# Fitting a helical minibinder to the loops of GldH

The site on GldH, a gliding motility lipoprotein from Flavobacterium, poses a mixed chemical problem. Built mostly of loops, it sets aromatic rings beside exposed backbone groups and charged side chains, so a binder has to cover nonpolar surface while accommodating polar neighbors. The binder here is a helical protein of 77 residues. All structures and binding outcomes described below come from computational prediction, not measurement.

Target sequence: MKTIRVMAVLMLVVLSSCEQNQVYRKFEKNFKENRWQKTDVRTYEFEIVQGATQYNMDVHFAHVFGYQFPSVPLTVTIENPDKTTTIKKINLEVLDKEGKDNGDCAGDICDLYATVFEDASLPVGKYKVSVSQDFEGEYLPNILGFGIEVYANLD

Starting binder sequence: SEEEEMAKDLAERLMRAFNLLDYLRDQTSSPEKKEEFRELMRIIVRGLKVLRDFFEEKGLEKEKGLAQRIINIFEAQ

Computed backbone of the complex, before any changes:
């Protein structure tokens, strides 16, 4: 009886500890007809409350297996707490040079993560992030979802 | 096996080509060009049907399912 309760508490503590480095995560699957329109700017807001550590930001791109483009250009615009803007241009490498998926594929769905920045000292405050796709066509096809993740280094 | 890996690679390439042709077909306004793209897609689907049957024979259910998805998309058009 007491041993089971102690193990249950330890499991809860472990789960909580795993979440301590995550600042923000959002992933959206609301792309009409699986199309990311040129004019569809995705927006996110997060807050840094502790300035004594370094942070990382990734994008999360979910796509159909057998994606027709080997890479996808993105513009990530970050409004800092002081209202200055940082712009990151990212080329998502969907396929490597041998034509293999860089993402993790499970059946007909692939999930690709790519770094926006890593090991960054971020001032305390609120951030606004905008992501647009820079594909030359009117829309980017066969997208199943998009989002960002922000997390702290604990080492 | 090597034969199975070659078939998987070919199927993936055909699926990418199908998806690209479908995109190009959607981008053009010319009915004649749209039909040309659809004819190329039909040829690709014919190849995917052969590969689907090969995957079924080898018990490769994931690869069979991926090929069948493209076949279904084409036949619903």

Helix 1 of the binder runs from the target's Phe65 to an aromatic patch around its Tyr139, while helix 3 meets the target's Phe65 and Asp108. Each variant carries one mutation and is compared with the working design, the best design up to that point.

## Helix 1 along the aromatic surface

Leu20Thr is predicted to be very harmful. In the starting binder, Leu20 rests against the target's Phe69, whereas threonine only grazes the target's Gln68. A short, polar side chain probably covers this surface poorly, and its branching at the beta carbon is less suited to a helix. Leucine stays.

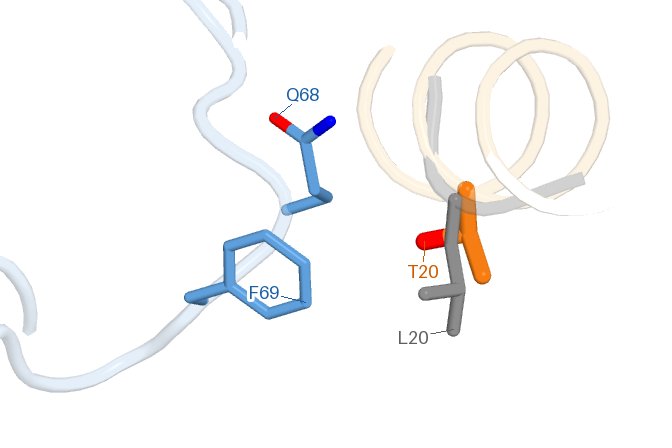
Leu20Thr beside target Gln68 and Phe69, with the old side chain in gray, the new one in orange and target residues in blue. Here and below, any dashes link polar atoms that lie close in one sampled model; only those that persist from model to model count as bonds in the text.

Tyr23Asn is computed to be strongly unfavorable. The binder's Tyr23 lies against a patch formed by target Phe69, Phe135, Tyr139 and Pro141. With asparagine, the binder cannot be placed reliably, so its new contacts are unknown. A small amide is presumably a poor substitute for a broad ring among these nonpolar groups, and tyrosine is retained.

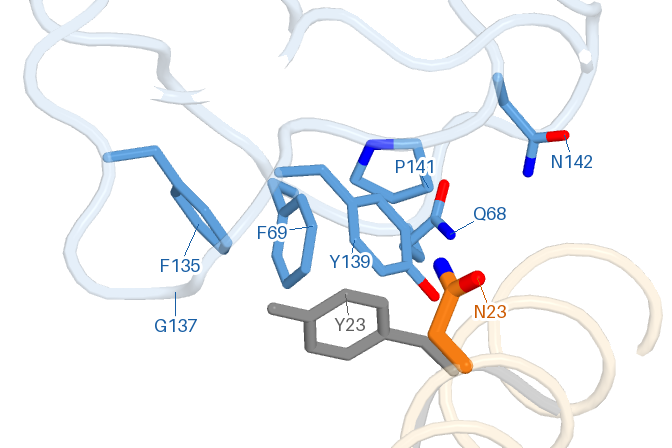
Tyr23Asn, with the variant laid onto the earlier design's pose, near target Phe69, Phe135, Tyr139 and Pro141.

Met15Ile is predicted to be helpful. Both binder side chains contact the target's Phe65, and in the variant the binder's Arg16 also settles against target Gln68. The more rigid isoleucine may fit the ring better than flexible methionine does. Ile15 enters the working design.

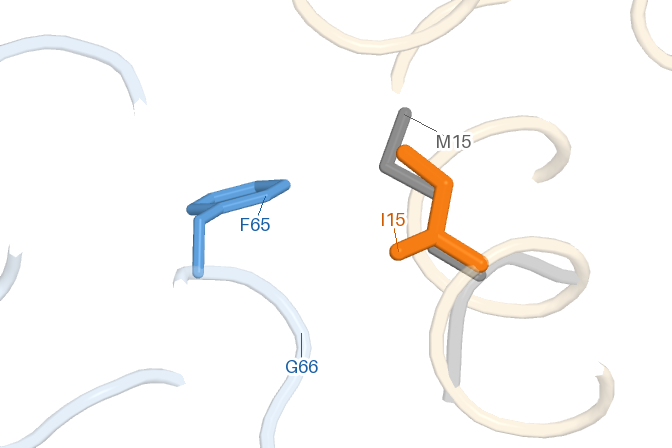
Met15Ile beside target Phe65 and Gly66.

For Leu20Glu, the computed effect is highly unfavorable. The binder gives up leucine's contact with target Phe69, and glutamate only brushes target Gln68. Glutamate generally suits helices, so the likelier problem is a charge replacing hydrocarbon next to an aromatic ring. The mutation is dropped.

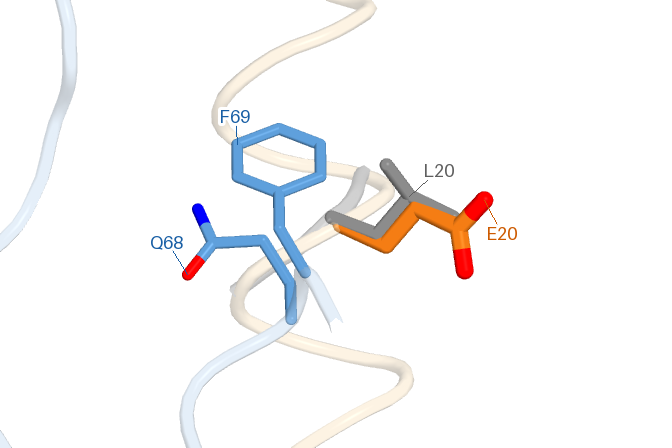
Leu20Glu with target Gln68 and Phe69.

Asp26Glu, farther along helix 1, is computed to be favorable. The binder's aspartate forms a salt bridge with target Arg35 and a hydrogen bond with target Tyr139, and glutamate keeps only the salt bridge. Elsewhere, binder Leu66 gains contact with target Gly107, while binder Leu20 eases away from target Phe69. The extra methylene may let the charges pair with the binder seated a little differently. Glu26 is carried forward.

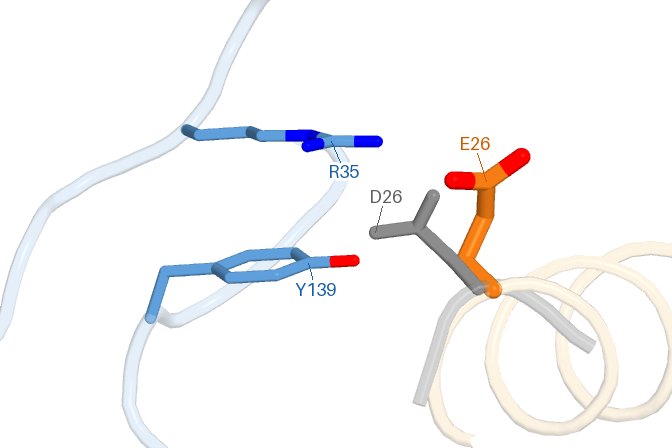
Asp26Glu next to target Arg35 and Tyr139.

## Around the target's Phe65 and behind the binding face

Ile15Leu is predicted to be very harmful. Leucine still touches target Phe65, as isoleucine does, but the binder's Leu66 loses its contact with target Gly107. The two side chains are isomers, which suggests that shape matters here beyond hydrophobicity, in keeping with isoleucine's advantage over methionine. The working design keeps Ile15.

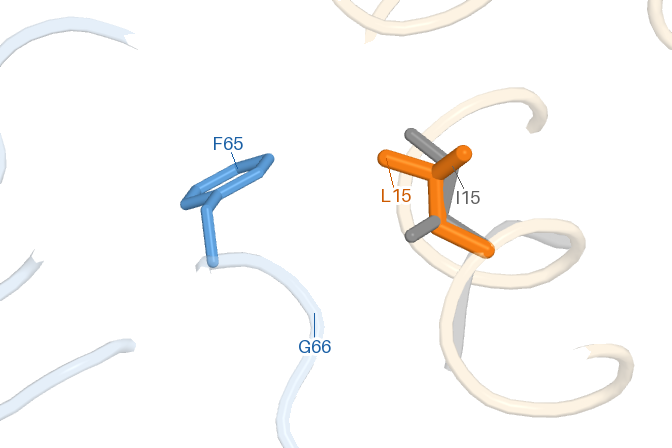
Ile15Leu with target Phe65 and Gly66.

On helix 3, Leu66Glu is computed to be strongly unfavorable. The binder's leucine spans target Phe65, Gly107 and Asp108, while glutamate retains only Phe65. Lost packing and a negative charge introduced near Asp108 could both contribute. Leu66 remains.

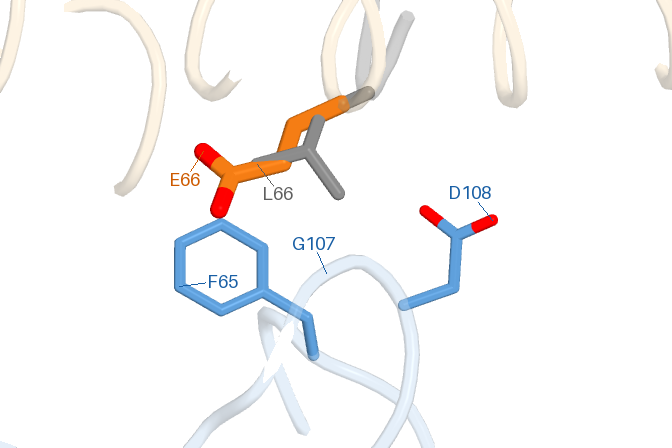
Leu66Glu near target Phe65, Gly107 and Asp108.

Phe37Leu is predicted to be harmless, leaving the design about where it was. This position lies on the binder's helix 2, and neither side chain makes a lasting contact with the target, which probably explains the indifference. The mutation is not adopted.

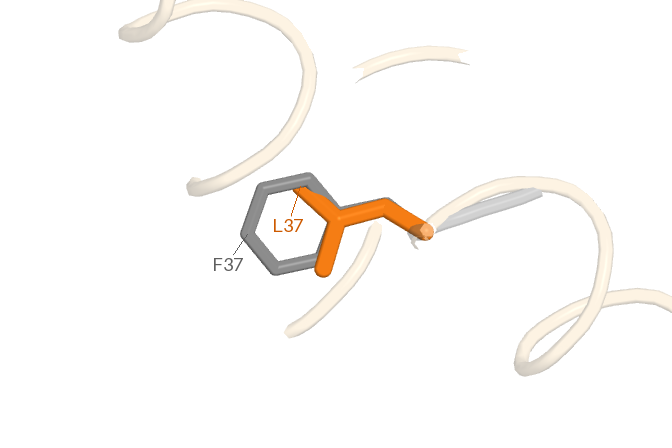
Phe37Leu, with no target residue close enough to be drawn.

Glu12His, back on helix 1, is predicted to be helpful. In the working design, the binder's Glu12 touches target Phe65 and forms a salt bridge with target Lys100, but it also sits near the like charge of target Asp101. Histidine keeps the Phe65 contact, gives up the salt bridge and hydrogen bonds to Asp101.

Turning a repulsion into a hydrogen bond plausibly outweighs the losses. These extend to the binder's Arg16, which no longer lies against target Tyr67 and Gln68 or bonds to the backbone of target Gly99. His12 joins Ile15 and Glu26 in the working design.

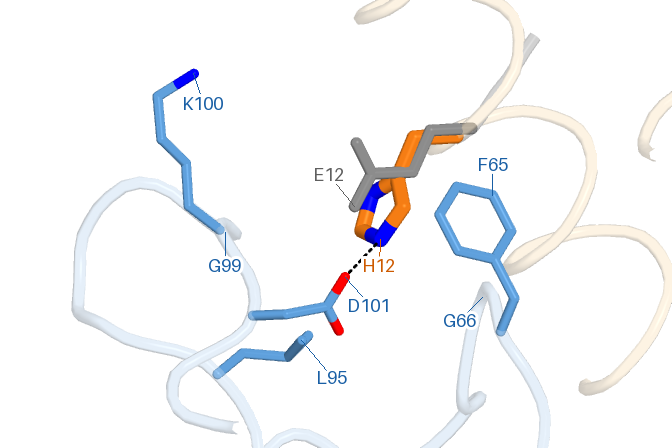
Glu12His among target Phe65, Gly99, Lys100 and Asp101.

## The ring contacts of helix 1

The prediction for Tyr23Phe is neutral. Like the binder's tyrosine, phenylalanine meets target Phe69, Phe135, Tyr139 and Pro141. Taken with the asparagine variant, this suggests that the ring does the work and the hydroxyl adds little. With no clear gain, Tyr23 stays.

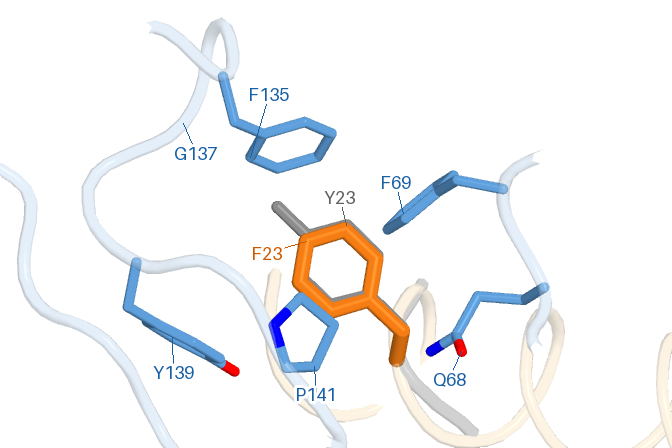
Tyr23Phe with target Phe69, Phe135, Tyr139 and Pro141.

His12Leu is computed to be unfavorable. Leucine preserves the binder's contact with target Phe65 but cannot hydrogen bond to target Asp101. Since leucine also lacks glutamate's negative charge, histidine's advantage seems to go beyond relieving repulsion and to include the polar bond itself. His12 is kept.

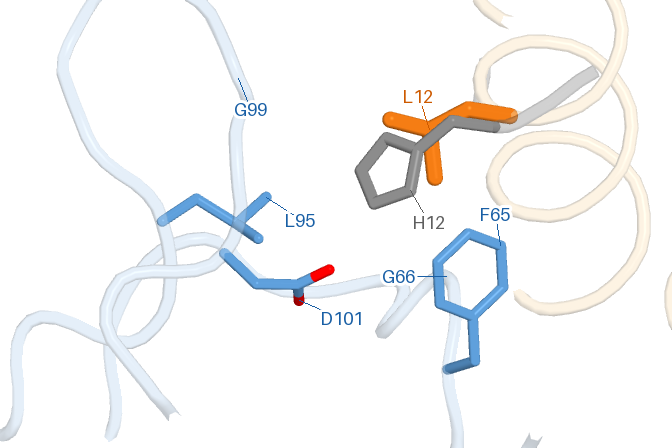
His12Leu near target Phe65 and Asp101.

Leu20Ile is predicted to be harmful. By this stage the binder's Leu20 makes only glancing contact with target Gln68 and Phe69. Isoleucine sits more firmly against Gln68, but the backbone of binder Asn19 loses its hydrogen bond to that same residue. Branching close to the helix backbone may disturb this neighboring bond, and the variant is set aside.

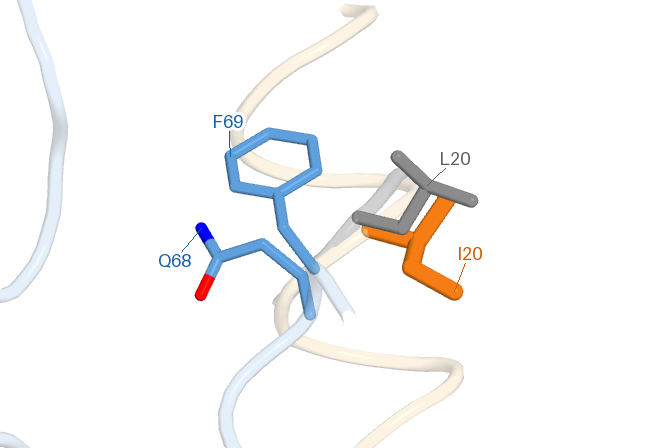
Leu20Ile beside target Gln68 and Phe69.

With Leu20Val, the computed result is strongly unfavorable. Valine likewise trades leucine's light contacts for a closer one with target Gln68, and the backbone hydrogen bond from binder Asn19 again disappears. Valine shares isoleucine's beta branch but is shorter, which may account for the larger penalty, although the contacts do not distinguish them. Leucine is retained.

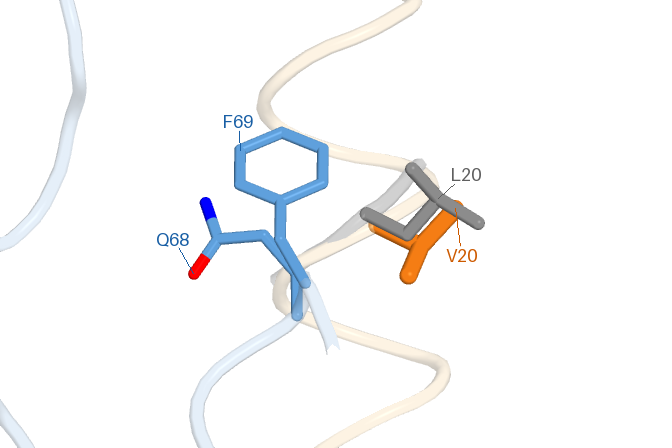
Leu20Val beside target Gln68 and Phe69.

## Beside the target's Asp108 and Gln68

Arg69Gln, on helix 3, is predicted to be harmless but brings no gain. The binder's arginine lies along target Asp108 and forms a salt bridge with it. Glutamine stays in contact and makes a hydrogen bond instead, so a positive charge appears unnecessary. The working design is unchanged.

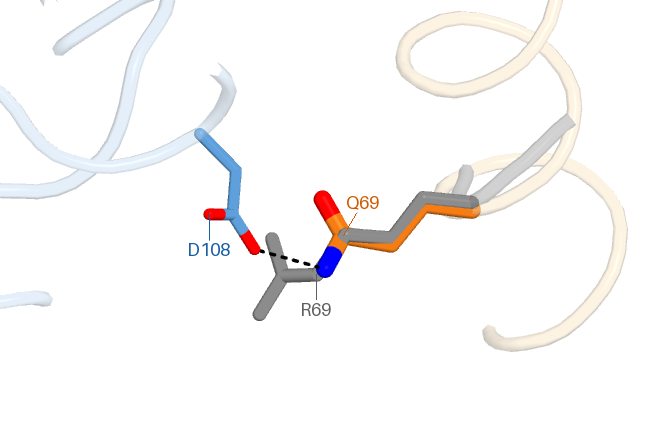
Arg69Gln next to target Asp108.

Arg69Ser is also computed to be about neutral. Serine scarcely reaches target Asp108, giving up both the packing and the salt bridge of the binder's arginine. The pairing evidently contributes little, perhaps because water competes well for these charges. Arg69 stays in place.

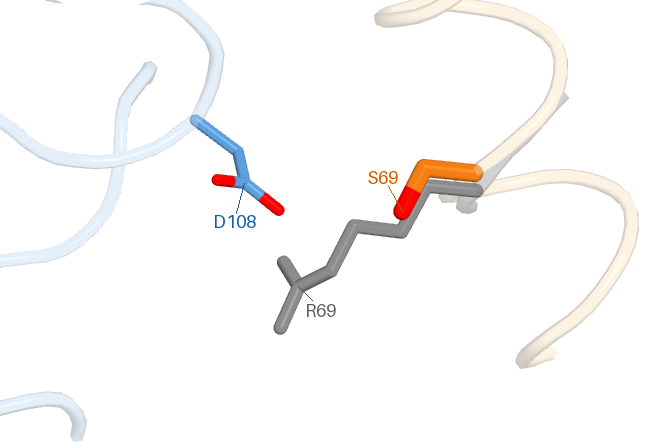
Arg69Ser next to target Asp108.

Leu20Met is predicted to be harmless, with no clear benefit. Methionine makes fuller contact with target Gln68 and Phe69 than the binder's leucine does, yet the design fares about the same. Across the variants at this position, the apparent preference is for a fairly long, nonpolar side chain without a beta branch. Leu20 is kept.

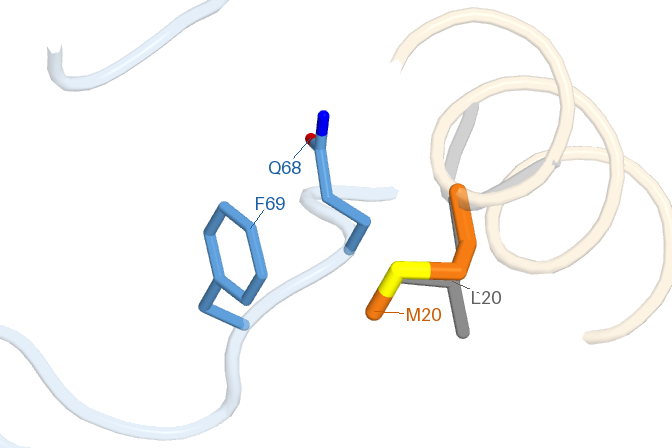
Leu20Met with target Gln68 and Phe69.

## The interface as a whole

The best design overall carries Glu12His, Met15Ile and Asp26Glu. It is computed to be far more favorable than the starting binder, and its interface is predicted with confidence.

Final binder sequence: SEEEEMAKDLAHRLIRAFNLLDYLREQTSSPEKKEEFRELMRIIVRGLKVLRDFFEEKGLEKEKGLAQRIINIFEAQ

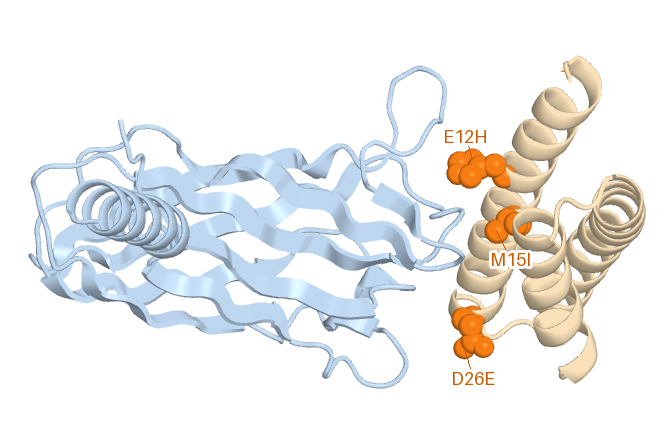
The whole final complex, with the target in pale blue, the binder in pale orange and the side chains that differ from the start as orange spheres.

The predictions favor a binder that covers the target's aromatic surfaces with closely matched shapes. Binder position 23 calls for a ring, tyrosine or phenylalanine, against target Phe69, Phe135, Tyr139 and Pro141. Around target Phe65, the preferred binder residues are isoleucine at 15 and leucine at 66. Position 20 does best with leucine or methionine, even though leucine's direct contact is light.

Among the binder's polar positions, the predictions favor histidine at 12, hydrogen bonded to target Asp101, and glutamate at 26, paired with target Arg35. Binder Arg16 and Asn19 bond to the backbone of target Tyr67 and Gly66, respectively, and binder Gln27 bonds to target Tyr139, though no variant tests their importance. Binder positions 37 and 69 tolerate the replacements tried.

The binder changes to avoid, by these predictions, are a small polar residue in place of the ring at 23, leucine at 12 or 15, a beta-branched or acidic side chain at 20, and a negative charge at 12 or 66, where the target presents aspartates of its own.